Client: What surface of the target does the binder cover?

Consultant: A patch of helices, strands and loops on a bacterial aldo/keto reductase family protein. The structures here are models, so every effect on binding is a prediction.

Client: The binder is a nanobody, and each chain is numbered sequentially, without an antibody scheme.

The target is: MKKRKIGAARLEVSAVGYGCMGLSHGYGEAPDKNEAIRLMKQVYELGCNFFDTAEGYSAGANEELVGEGIAPFRQEIILATKFVIHPDEEVSTIPQLMKAVETHLDASLKRLNTDYIDLYYQLLLSDETF

The starting binder, our first baseline, is: QVKLEESGGGLVQAGGSLRLSCAASERTFGILFAAWFRQAPGAEREFVAVIFWRGGSTYYADSVKGRFTISRDNAKVTVYLQMNNLKREDTAVYFCAVIELLVTRGGLERIEYWGQGTQVTVSS

Predicted starting complex, target first:
Amino acid sequence: MKKRKIGAARLEVSAVGYGCMGLSHGYGEAPDKNEAIRLMKQVYELGCNFFDTAEGYSAGANEELVGEGIAPFRQEIILATKFVIHPDEEVSTIPQLMKAVETHLDASLKRLNTDYIDLYYQLLLSDETF
Amino acid sequence: QVKLEESGGGLVQAGGSLRLSCAASERTFGILFAAWFRQAPGAEREFVAVIFWRGGSTYYADSVKGRFTISRDNAKVTVYLQMNNLKREDTAVYFCAVIELLVTRGGLERIEYWGQGTQVTVSS
């Protein structure tokens, strides 16, 4: 059984990581797209190699924005995103649960315009509501 | 190699309670979820409960809803199953499983770890 140490790189980067929620957060008017993209590039050039988004941020628009912004340096960074399984989804068996996770993942990959994600996990409900 | 070890099984009278534990032999950070399954003699292994490791959402088979509670301790890399109001139908070998999910350019890779099982016997 192959074992993988997924977190070691995240632990090393957590002090420099960048949370992307605020780039498209709906407290009011959305930030200018060009400004958000410029900011992501600036953060990367300052040495941040960890970007963290979620499918629930701005109803998927955050992932789309992040995907566009990181595209020039996608292979140089660690990308994390998160899924939320809605209460009305039927997940009463492991196959149903895995199908649900895979469906959410496929949608996130499409919005992010990438074929891989370095960290992928369930979004905490408290994170979703802030 | 990660190994899972279940404990806490045994003989209990109907209406009683047991708490199962499943400890991982070494730390891993890539856990997507952990689950309990059970297998009665002559039956197929069936799903009991699952918990998403980081988010903490839980799902249960209809037959155990309201009676069983799955939980975990991230620091100990340990999964628990609190079983209350046990019935004869709950008699089975209980297995824990841990699922890691890797999203690579080569595709989605699922890594499964299984314990050897612990016997739960519910007497009348």

Would R54->L in CDR2 with I111->L in CDR3 be expected to raise or lower binding?

Consultant: The baseline has no reliable placement on the target, so neither residue has known partners. Lower it, most likely. The edits remove a charge and reshape a hydrophobic side chain, but this candidate is also unplaced, so contacts cannot explain the drop.

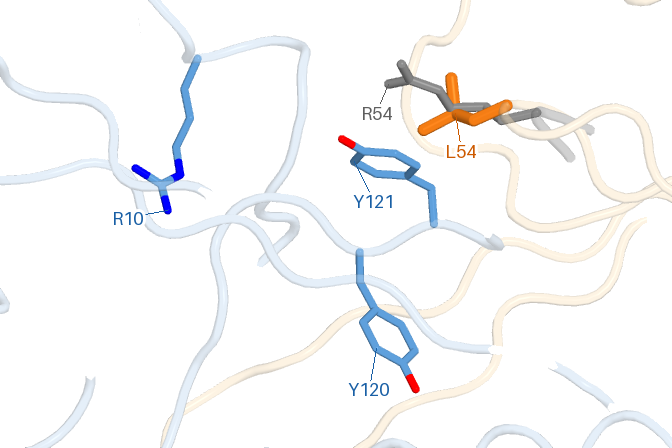
R54->L near target R10, Y120 and Y121, with the old side chain gray, the new one orange and target residues blue. The close-ups each come from a single predicted structure, whose polar contacts are dashed; the description keeps to bonds found in a majority of the models.

Client: Would Y59->H in CDR2 with V103->I in CDR3 be a gain or a loss?

Consultant: A predicted loss. One ring becomes smaller and more polar, and the valine grows by a carbon. With the pose still uncertain, neither can be singled out.

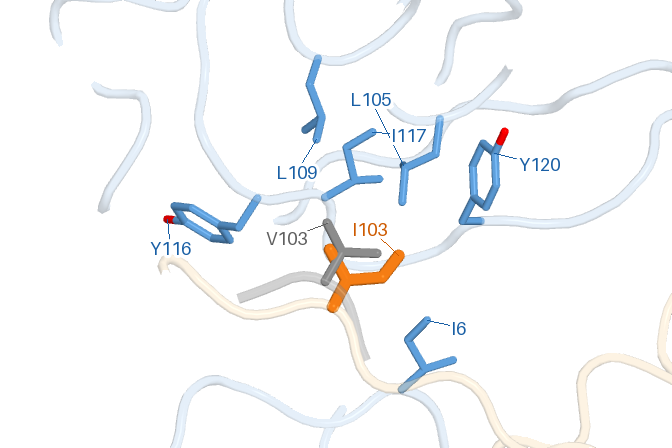
V103->I near target L105, L109, I117 and Y120.

Client: Would R54->L and I111->L make the binder better alongside T104->G in CDR3?

Consultant: Probably not; it looks worse. Glycine may loosen the loop, but the other edits already fare poorly without it, and no dependable pose emerges.

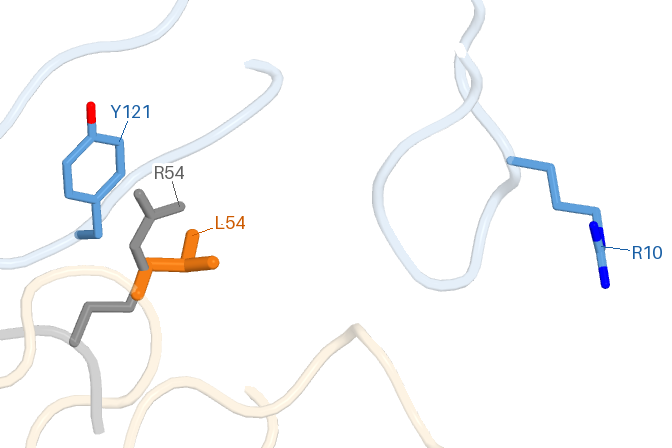
R54->L near target R10 and Y121.

Client: How would binding shift with Y59->R alone?

Consultant: It would likely weaken. A long, charged side chain replaces an aromatic ring, perhaps sacrificing packing surface, though no trustworthy contacts confirm that.

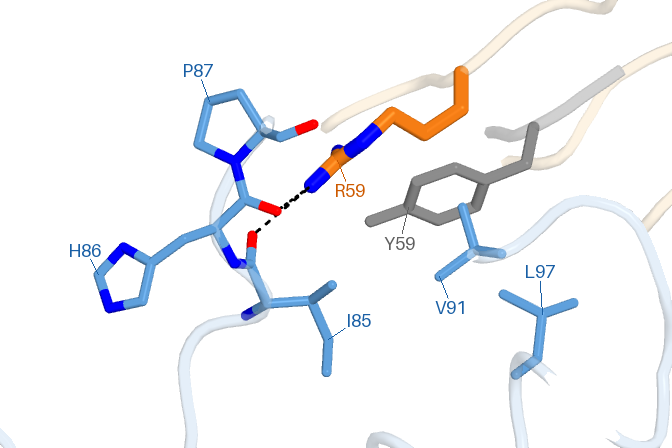
Y59->R near target I85, V91 and L97.

Client: Should Y59->E with Y113->R in CDR3 raise or lower binding?

Consultant: Lower it, most likely, and the placement stays unresolved. Histidine, arginine and glutamate at binder position 59 all appear in poorer candidates, hinting that tyrosine suits it, although only arginine is tested alone.

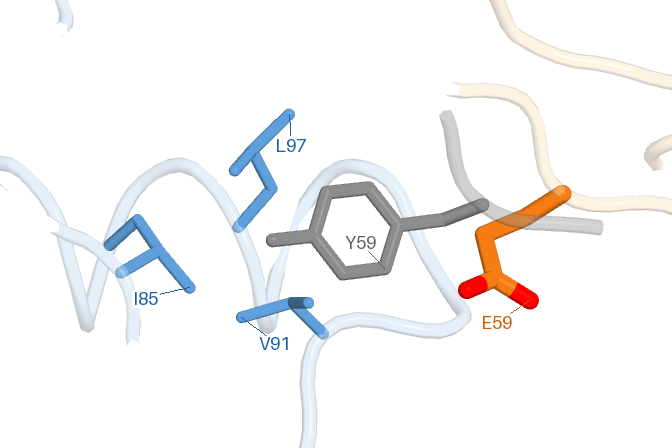
Y59->E near target I85, V91 and L97.

Client: Is G56->N in CDR2, with L102->I and I111->L in CDR3, a gain or a loss?

Consultant: A loss, by the prediction. Asparagine restricts the backbone more than glycine, while the other swaps move a branch point. There is no settled interface to show which matters.

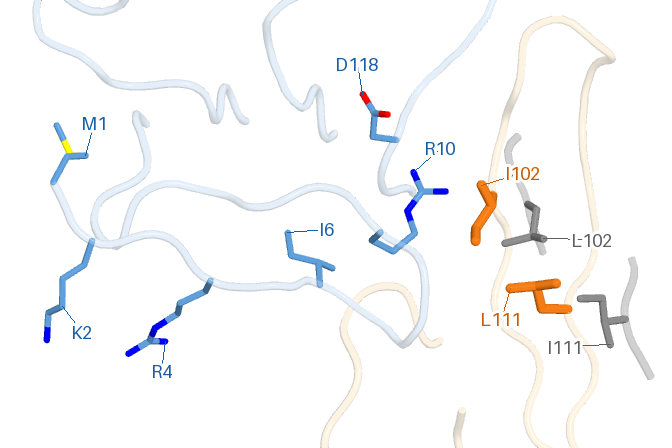
L102->I and I111->L near target K2, R4, I6 and R10.

Client: Would G55->D in CDR2, with L101->I and I111->L in CDR3, improve the binder?

Consultant: Probably not; it looks worse and still lacks a convincing pose. Aspartate adds charge and bulk where there was no side chain, but the cause is unclear. The starting sequence remains the baseline.

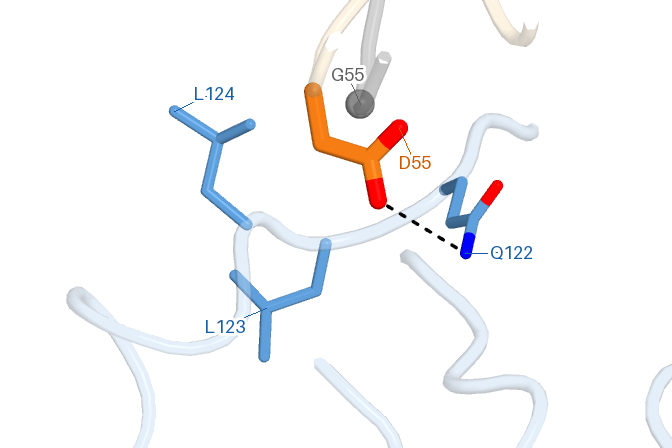
G55->D near target Q122, L123 and L124.

Client: How would binding shift with L108->P in CDR3?

Consultant: The leucine has no established partner. Binding would probably strengthen greatly, and this becomes the baseline. The nanobody now takes a well-defined position, with its P108 resting against L105 in a target helix. Proline's ring restricts the backbone, so it may hold CDR3 in a shape that fits.

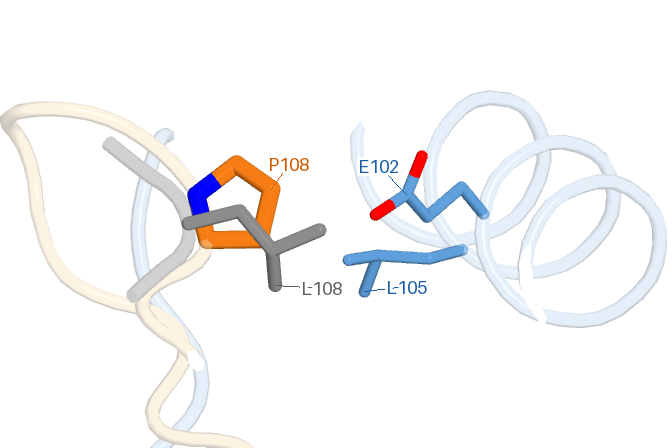
L108->P near target E102 and L105.

Client: Would R54->Y and S57->R in CDR2, with Y113->F in CDR3, be expected to raise or lower binding?

Consultant: Binder R54 lies against target Y121, and S57 hydrogen-bonds to target Q122, both on a strand. Binder Y113 has no lasting contact. Lower it sharply, most likely. The defined pose disappears. Arginine may be too large to replace serine in that hydrogen bond, but the edits cannot be separated.

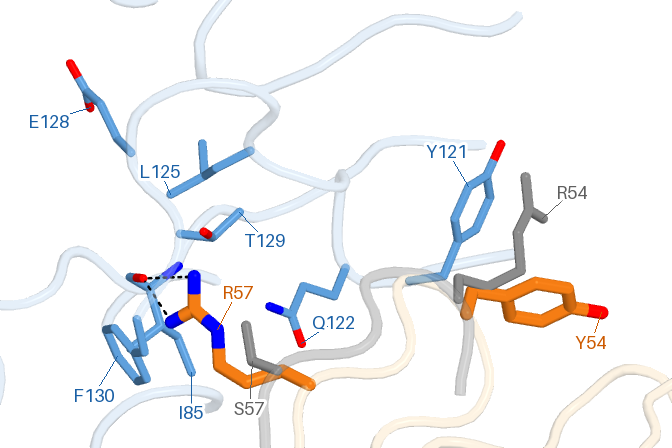
S57->R and R54->Y near target I85, Y121 and Q122.

Client: Is F52->I in CDR2, with R105->M and P108->G in CDR3, a gain or a loss?

Consultant: Binder F52 nestles among target F83, I85, L97, V101 and Q122. Binder R105 lies along target D115 and Y116, forming a salt bridge with D115, and P108 meets target L105. A large predicted loss, with no reliable pose left. The candidate gives up an aromatic ring in a hydrophobic cluster, a charge pair and a backbone restraint; any could be responsible.

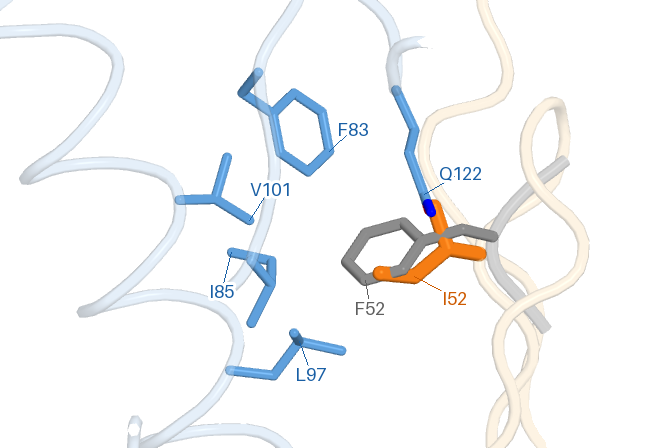
F52->I near target F83, I85, L97, V101 and Q122.

Client: Would V103->R make the binder better?

Consultant: This CDR3 valine sits among target L105, L109, Y116, I117 and Y120, and its backbone hydrogen-bonds to that of I117. Probably not; it looks far worse. The model no longer places the binder with certainty. Arginine likely forces bulk and charge into a hydrophobic hollow, which could also disturb the backbone pairing.

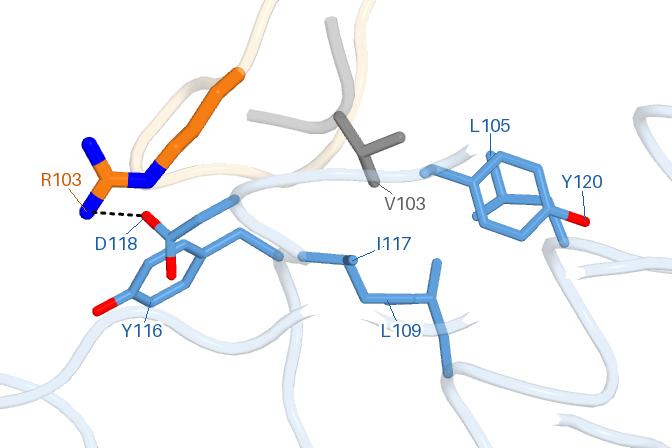
V103->R near target L105, L109, Y116, I117 and Y120.

Client: How would binding shift with F33->Y in CDR1 and T104->P in CDR3?

Consultant: Binder F33 presses on target helix residues I94, L97 and M98, while T104 only grazes target D115 and Y116. It would probably strengthen, and both edits enter the baseline. The new residues keep the same partners, and binder V103 loses its contact with target Y116, so contacts do not explain the gain. Tyrosine preserves the aromatic packing and proline may further stiffen CDR3, but neither can take sole credit.

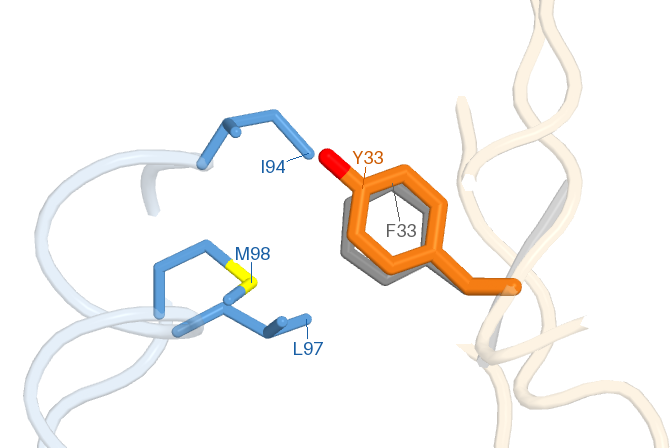
F33->Y near target I94, L97 and M98.

Client: Should G55->N raise or lower binding?

Consultant: This CDR2 glycine makes a backbone-to-backbone hydrogen bond with target Q122. Lower it greatly, most likely. The pose shifts, and N55 merely brushes target L125. Binder F29 picks up target Y121 and binder R54 picks up Q122, but binder V50 loses target L97, and binder F52 loses target F83 and V101. Glycine probably permits a close approach or backbone shape that a side chain hinders, which would also fit the earlier aspartate candidate.

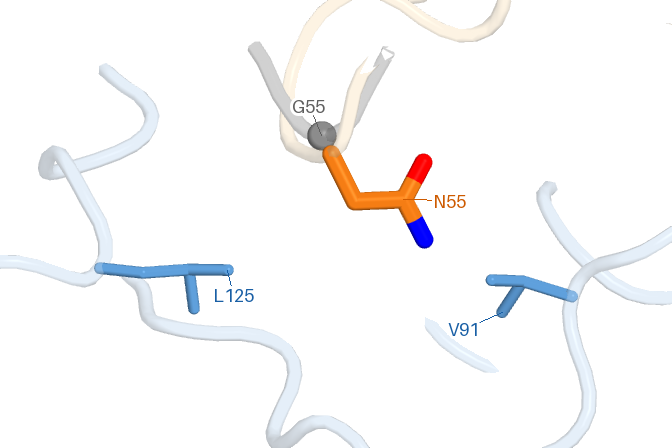
G55->N near target V91 and L125, with the old binder laid onto the new pose.

Client: Would F29->P and I31->F in CDR1, with L102->Y in CDR3, be a gain or a loss?

Consultant: Binder F29 just skims target L119, and neither I31 nor L102 has a consistent partner. A predicted gain, so all these edits join the baseline. Binder P29 settles against target I6, Y102 lightly touches target A8, and F31 stays without steady contact. In CDR2, G55 gains another backbone hydrogen bond to target Q122 as S57 loses its backbone one. A better fit around target I6 and A8 may help, though no edit is isolated.

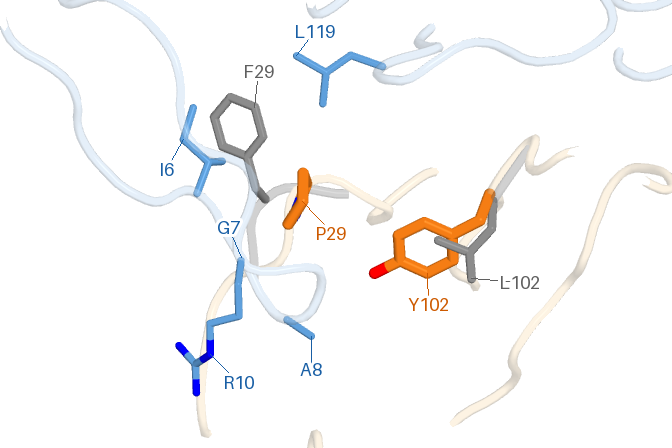
F29->P and L102->Y near target I6, A8 and L119.

Client: Would P29->D make the binder better?

Consultant: The proline rests on target I6, in a strand. Probably not; it looks about unchanged, so the baseline keeps P29. Aspartate still meets I6 and also reaches target L119. This position seemingly tolerates a short charged side chain and does not depend on proline's rigidity.

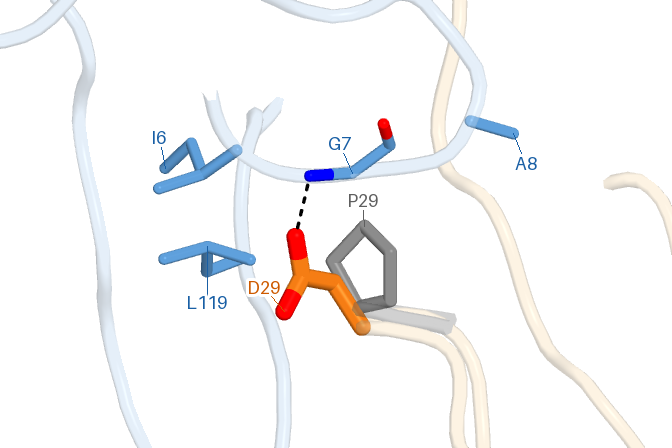
P29->D near target I6, A8 and L119.

Client: Which design comes out best overall?

Consultant: The one carrying L108->P, F33->Y, T104->P, F29->P, I31->F and L102->Y. It has a confidently modelled interface and is predicted to bind far better than the start.

Its sequence is: QVKLEESGGGLVQAGGSLRLSCAASERTPGFLYAAWFRQAPGAEREFVAVIFWRGGSTYYADSVKGRFTISRDNAKVTVYLQMNNLKREDTAVYFCAVIELYVPRGGPERIEYWGQGTQVTVSS

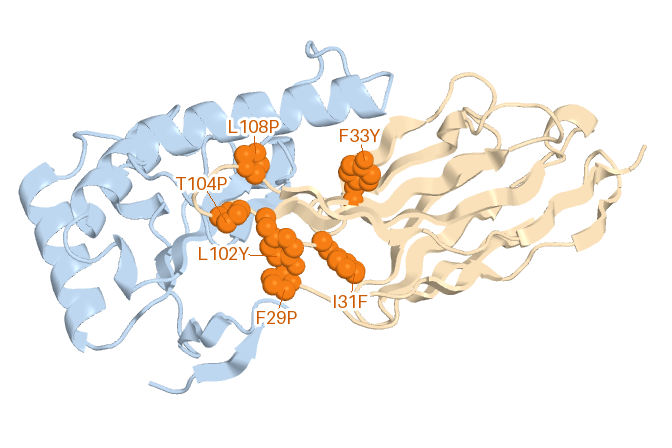
The whole final complex, with the target pale blue, the binder pale orange and side chains that differ from the start as orange spheres.

Client: What does this target want from a binder?

Consultant: The predictions favor hydrophobic cover for its helices and close backbone pairing beside them. Binder F52 and Y33 bring aromatic rings to the patch around target F83, I94, L97 and M98, supported by binder L32, V50, Y59 and framework F47.

In CDR3, they favor proline at 108 against target L105, the clearest single gain, and a compact hydrophobic valine at 103, with its backbone paired to target I117. Binder R105 supplies a positive charge for target D115. In CDR2, they favor glycine at 55, with small G56 and S57 also hydrogen-bonding to target Q122. The support for F52, S57 and R105 comes from contacts and combined edits, so it is less certain. Binder position 29 accepts proline or aspartate.

They argue against a long charged residue at binder position 103, a side chain at 55, and probably the loss of proline at 108 or of the aromatic rings at 52 and 59.